# Side-chain replacements in a minibinder against a 2Fe-2S ferredoxin-type protein

The target was a 2Fe-2S ferredoxin-type domain-containing protein from Nitrospirota.

Target sequence: MSKKKVSVTFQPQNIIAEGEEGDSILNIAIEHDIPLDHNCGGNCACTTCHVIVKKGMESLSGIDEDEEDMLDKAKDLTLTSRLGCQAHVYGDVIVEIPGK

Starting binder sequence: GQRFRMLDPNGRPAGDIIVELIEYAMPNIIIARDIDSGAIYAARLLKSGRYRIREAEGVSEDERERARRNYLVPLN

Co-folded model of the target and the binder:
């Protein structure tokens, strides 16, 4: 099965970053040199990869209790917040990096 | 409409709270109302099938903070 291309638009920079379906938002950000912090190396042990999903939430992998529990510690948590290391992309999405 | 029981973080009933679905804000986010108090909750669907409460209106600040750690599970 060939891999489908997906895109993540990062705001406020408005950078459109292409990746492959199944990539995490964090992986795509790293590949495109987008400044998304990830102090714990993407292991769901911190909130520095916090992103706010503006569009395309249905194209992201489901959220589990571990991610929700970690998100509780995030500053400026929103109803559509995800951890970029845990959210895998299966369609086009738009996210905002909070504070930057 | 669809009703849910509220559970605490340990999976036990959070008092006798029953809520009823008002609408889907997004396919994975519901808005529901406590059938007794009228409080409004916004909750997000988890992989487990439970909804994690993220926002609450019509409750005290302490109740809001506690509710944000609670879950909604469907009633049949």
């Amino acid at each position: 099965m060939s891999k489908k291309k997906v895109s993540v638009t990062f705001q406020p920079q408005n950078i459109i970053a292409e990746g492959e379906e199944g990539d995490s938002i964090l992986n795509i950000a790293i590949e495109h040199d987008i400044p998304l912090d990830h102090n714990c190396g993407g292991n769901c042990a911190c909130t520095t990869c916090h992103v706010i999903v503006k569009k395309g939430m249905e194209s992201l992998s489901g959220i589990d209790e571990d991610e929700e529990d970690m998100l509780d510690k995030a500053k400026d948590l929103t109803l559509t917040s995800r951890l970029g290391c845990q959210a895998h992309v299966y369609g086009d999405v738009i996210v905002e990096i909070p504070g930057k | 409409g669809q009703r849910f029981r509220m559970l605490d973080p340990n999976g036990r009933p959070a008092g006798d709270i029953i809520v009823e679905l008002i609408e889907y804000a997004m396919p994975n986010i519901i808005i529901a109302r406590d059938i007794d108090s009228g409080a409004i909750y916004a909750a997000r669907l988890l992989k487990s099938g439970r909804y994690r409460i993220r926002e609450a209106e019509g409750v005290s600040e302490d109740e809001r903070e506690r509710a944000r750690r609670n879950y909604l599970v469907p009633l049949n």

All structures and binding outcomes here were computed, and none was measured in an assay.

## Trial 1: R54F

Binder R54, on strand 5, formed salt bridges with target E68 and D72, hydrogen-bonded to the E68 backbone and lay against L77 and L79. With phenylalanine there, computed binding went down sharply. The variant could not be placed reliably on the target. A neutral ring cannot pair with carboxylates, which probably explained the loss.

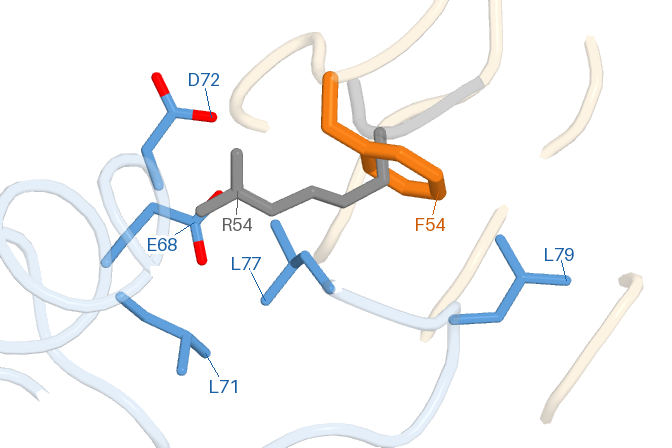
R54F beside target E68, D72, L77 and L79, with the old side chain gray, the new one orange and target residues blue. Each close-up shows one of several predicted models, with close polar atoms joined by dashes; only those that persist from model to model count as bonds in the text.

## Trial 2: R54Y+Y71Q

Tyrosine replaced the binder arginine bridging target E68 and D72, while glutamine replaced Y71, which rested against target E65 from strand 6. The pair came out far behind the parent in the prediction. No dependable complex emerged. Tyrosine's hydroxyl was presumably no substitute for a positive charge, although Y71Q may have contributed.

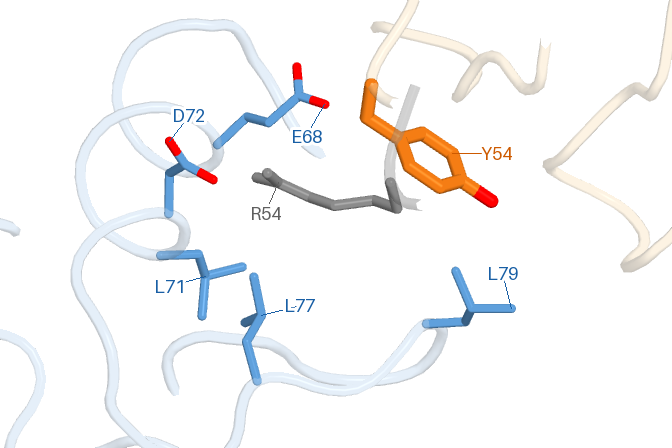
R54Y with target E68, L71, D72, L77 and L79.

## Trial 3: E63L+Y71L

Binder E63, in the helix, had no lasting target contact, whereas Y71 touched target E65. The two leucines were predicted to impair binding. The pose was uncertain, so contacts could not show which replacement was responsible.

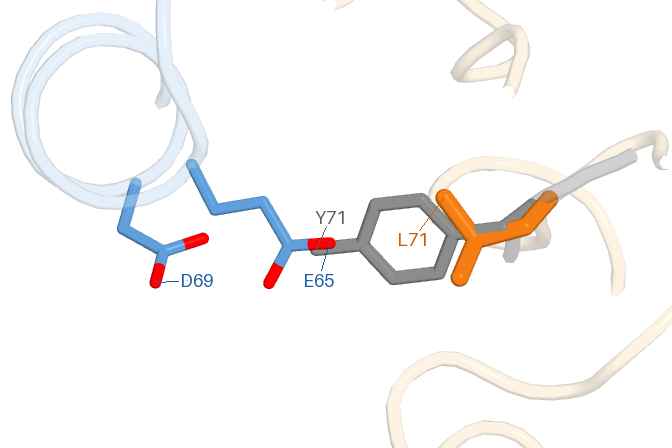
Y71L near target E65 and D69.

## Trial 4: S48Y

From a binder loop, S48 hydrogen-bonded to target E65. The tyrosine variant was expected to be a weaker binder than the parent. Its placement remained unresolved, but the large ring may have fitted poorly where a small side chain had been.

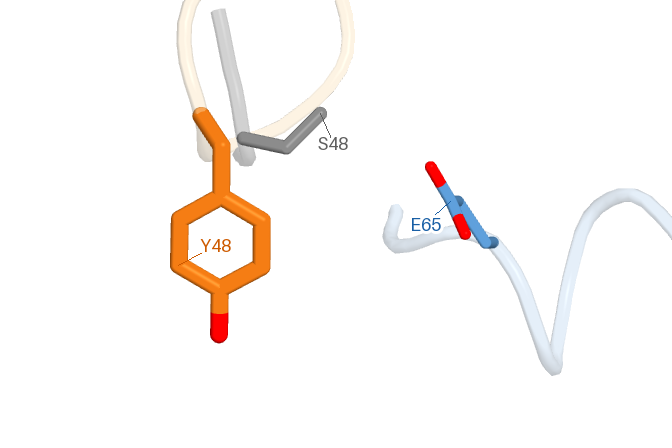
S48Y next to target E65.

## Trial 5: L46H

Binder L46, on strand 4, leaned against target E65 and E68. Computed binding went up with histidine, and this design became the parent. H46 kept both contacts, reached target I63 and added a hydrogen bond to E68. Binder R54 now lay against target E68, but lost its hydrogen bond to that backbone and its contact with L77. A ring able both to pack and to donate a hydrogen bond probably suited these acidic surroundings better than leucine.

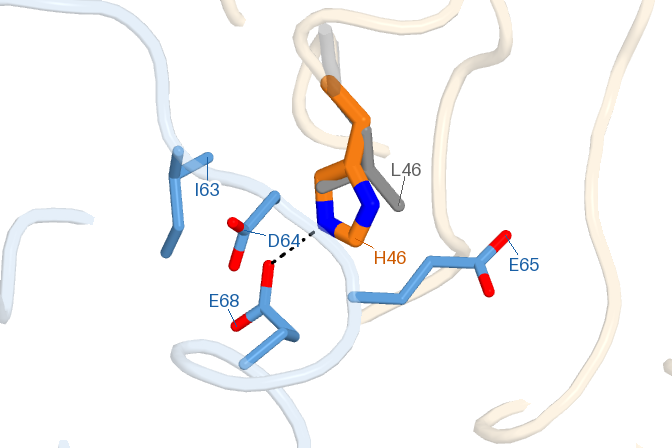
L46H among target I63, D64, E65 and E68.

## Trial 6: H46D

The binder's new histidine touched target I63, E65 and E68 and hydrogen-bonded to the last. Aspartate in its place scored below the parent in predicted binding. D46 only grazed target I63, although binder K47 gained a contact with target D64. The short, negative side chain likely lost packing and was repelled by the glutamates.

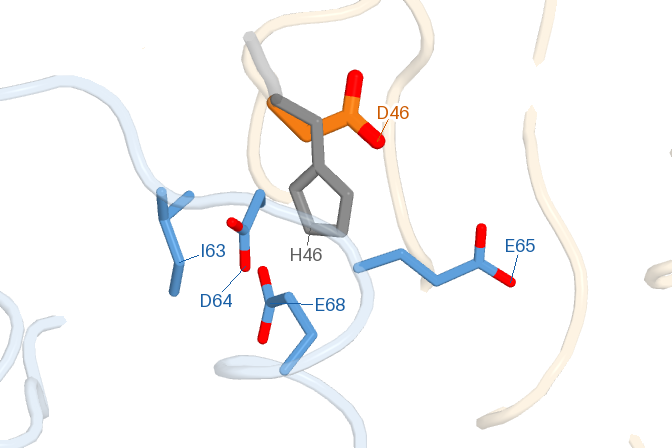
H46D with target I63, D64, E65 and E68.

## Trial 7: L45R+R68Q

Binder L45, on strand 4, brushed target I63, and R68, in the binder's helix, formed a salt bridge with target D72. Together the replacements were predicted to impair binding. R45 made the same marginal contact as leucine, and Q68 made no steady one. The missing salt bridge was a plausible cause, though its effect was not isolated.

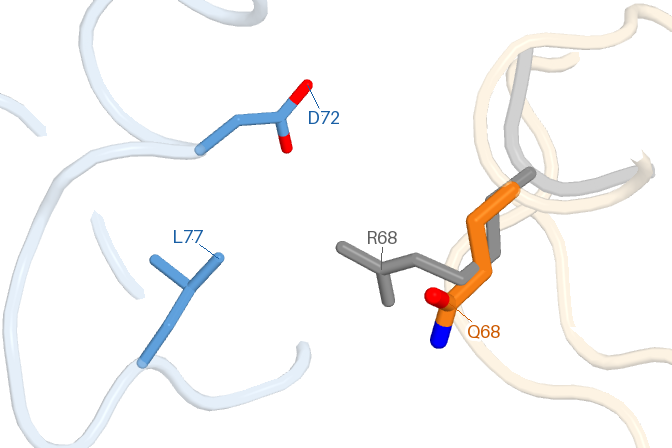
R68Q near target D72 and L77.

## Trial 8: H46I+R52N

Binder H46 touched target I63, E65 and E68. R52, on strand 5, lay along target E68 and paired with D69 and D72. This variant came out behind in the prediction. I46 retained target I63 and E65 but lost E68. N52 touched and hydrogen-bonded to E68, yet both salt bridges were gone. Binder K47 again reached target D64, but the losses at one or both replaced positions apparently outweighed the gains.

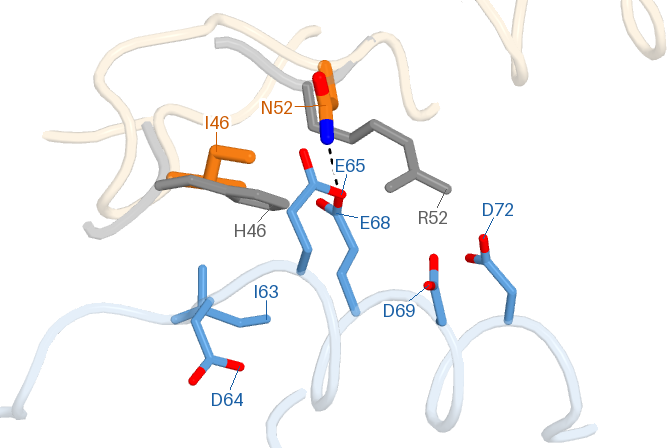
H46I+R52N facing target I63, D64, E65, E68, D69 and D72.

## Trial 9: I29L+H46L

Binder I29, on strand 3, sat against target L79, while H46 supplied its hydrogen bond to target E68. With leucine at both positions, computed binding went down. L29 still met target L79, but L46 gave up the hydrogen bond and the contact with target I63. This agreed with the preference for histidine in trial 5, without ruling out a cost from I29L.

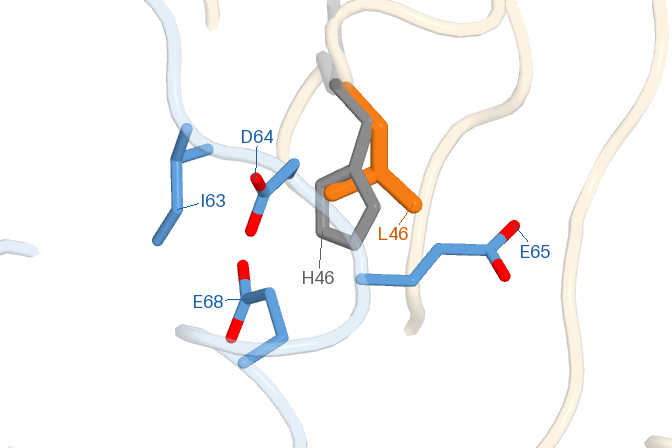
H46L alongside target I63, D64, E65 and E68.

## Trial 10: M26Q+R68L

Binder M26, on strand 2, nestled against target M57 and T80, and binder R68 paired with target D72. The result was expected to be a weaker binder. Q26 kept only a faint contact with T80, and L68 had no persistent partner. Reduced nonpolar packing, the lost charge pair or both could have been the cause.

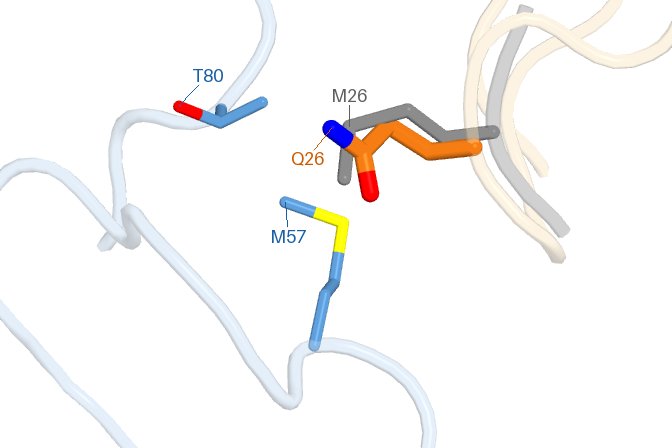
M26Q beside target M57 and T80.

## Trial 11: R50Q+R54Q

Both binder arginines lay on strand 5, with R50 paired to target E65 and R54 to target E68 and D72. In predicted binding, the double glutamine variant scored far below the parent. No trustworthy pose was found. Glutamine is polar but uncharged, so this fitted the inference that position 54 needed its charge, although R50Q may have added to the drop.

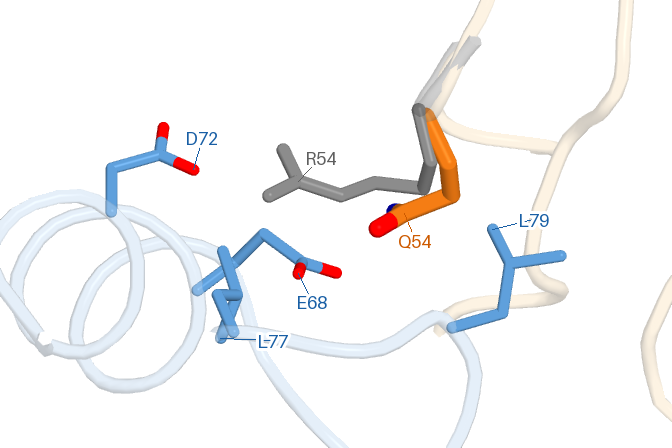
R54Q laid onto the parent's pose, with target E68, D72, L77 and L79.

## Trial 12: P9R+P27V

Both prolines sat in binder loops, P9 without a steady target contact and P27 against target E58. The pair was predicted to improve binding greatly and was carried forward. R9 lay along target E65 and formed salt bridges with E65 and D69, while V27 only skimmed E58. Binder H46 lost contact with target E65, as did binder E55 with target L79. The new charge pairs were the likeliest source of the gain, but neither replacement was tried alone.

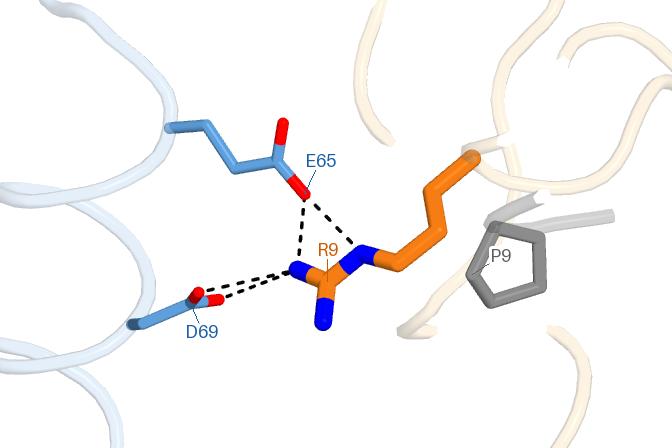
P9R with target E65 and D69.

## Trial 13: R44H+R68E

Binder R44, on strand 4, touched target I63, paired with E68 and hydrogen-bonded to the backbones of L79 and S81. Binder R68 paired with target D72. Computed binding went down steeply. H44 touched only target M57, and the binder's E68 found no stable partner. Other contacts shifted, including new hydrogen bonds from binder R54 to the backbones of target T78 and L79. These probably could not offset losing R44's network and bringing a negative charge near an acidic surface.

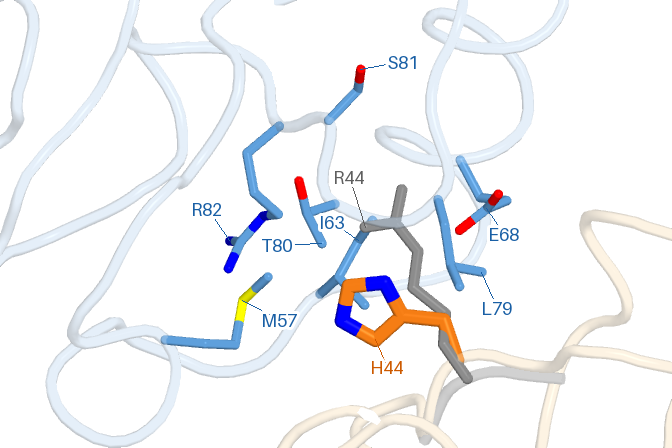
R44H amid target M57, I63, E68, L79, T80, S81 and R82.

## Trial 14: R44L+Y71F

Binder R44 linked target E68 to the L79 and S81 backbones, whereas Y71 by now scarcely reached target E65. The combination came out behind the parent in the prediction. L44 rested against target M57 and I63, and F71 against E65. Binder R54 gained the same backbone bonds as in trial 13, but R52 lost its salt bridge to target D72. The added nonpolar contacts seemed a poor exchange for R44's polar bonds, though the two replacements were not separated.

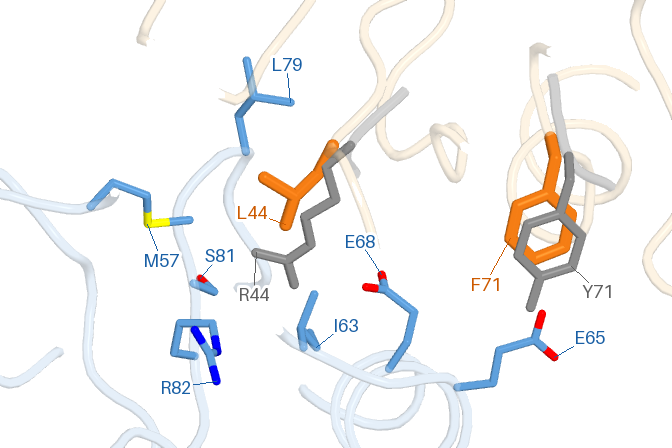
R44L+Y71F with target M57, I63, E65, E68, L79, S81 and R82.

## Trial 15: R69V

R69, in the binder's helix, formed a salt bridge with target D72. Valine left computed binding essentially unchanged, and the parent was retained. V69 had no regular target contact, and binder K47 stopped packing against target I63. The bridge may have been dispensable because other binder arginines already engaged D72.

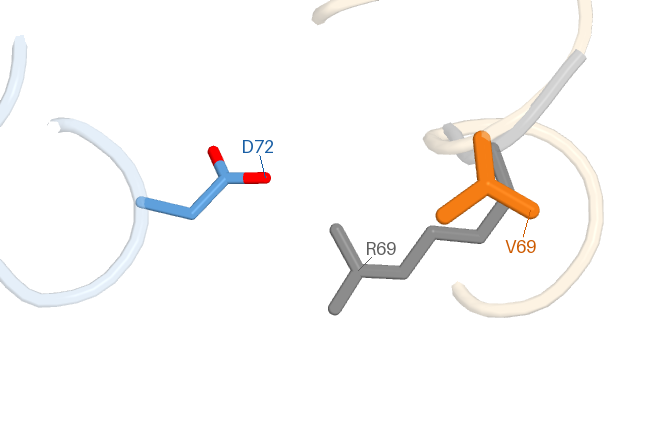
R69V near target D72.

## Trial 16: N28H+S48D

Both residues lay in binder loops. N28 lightly touched target M57, and S48 no longer held a steady contact. This variant came out ahead in the prediction and became the parent. H28 settled against target M57 and E58, D48 stayed unengaged, and binder K47 gained contact with target D64. Broader packing by histidine may have helped, but an indirect effect of D48 could not be excluded.

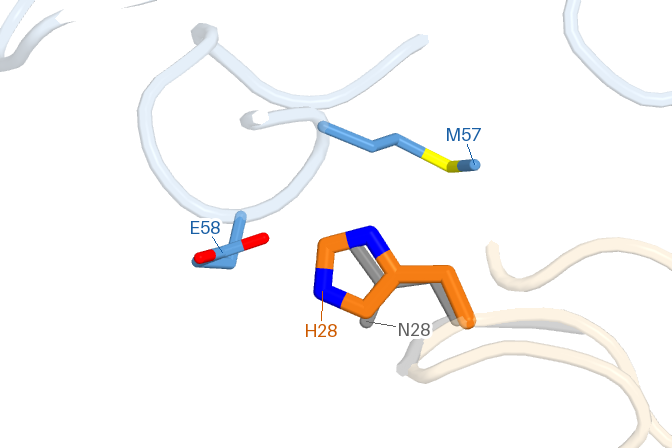
N28H beside target M57 and E58.

## The resulting design

The best design overall carried P9R+P27V+N28H+L46H+S48D. It was expected to be a much stronger binder than the starting design, and its interface was modelled with confidence.

Final binder sequence: GQRFRMLDRNGRPAGDIIVELIEYAMVHIIIARDIDSGAIYAARLHKDGRYRIREAEGVSEDERERARRNYLVPLN

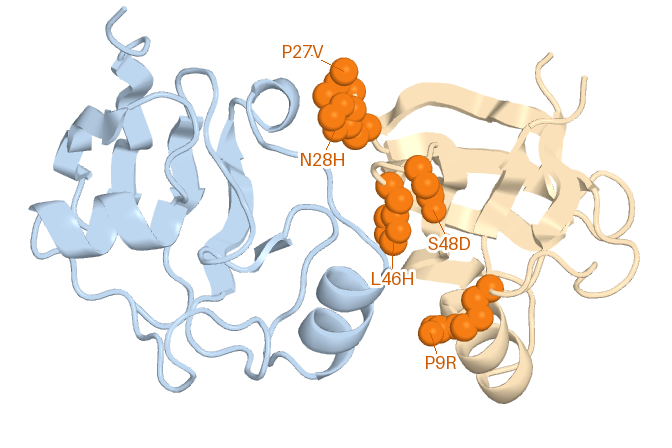
The whole final complex, with the target pale blue, the binder pale orange and side chains that differ from the start as orange spheres.

## What the predictions favored

The predictions favored long, positive side chains facing the target's acidic E65, E68, D69 and D72. Binder R54 had the clearest support, since every variant lacking it fell far behind. R44, which also bonded to the target backbone, and R9, R50, R52 and R68 completed this network, though they were changed only in paired replacements. Binder R69 appeared expendable.

At binder position 46, histidine was preferred to leucine or aspartate, probably because it combined packing with a hydrogen bond to target E68. Nearby, binder K47 made a backbone hydrogen bond with target I63. Along the less charged side, binder M26, H28 and I29 provided side chains large enough to cover target T80, M57 and L79, respectively.

The predictions argued against trading the central arginines for neutral side chains, whether aromatic, aliphatic or polar. They also disfavored an acid at binder position 46 and a bulky tyrosine at 48, where aspartate was tolerated alongside N28H.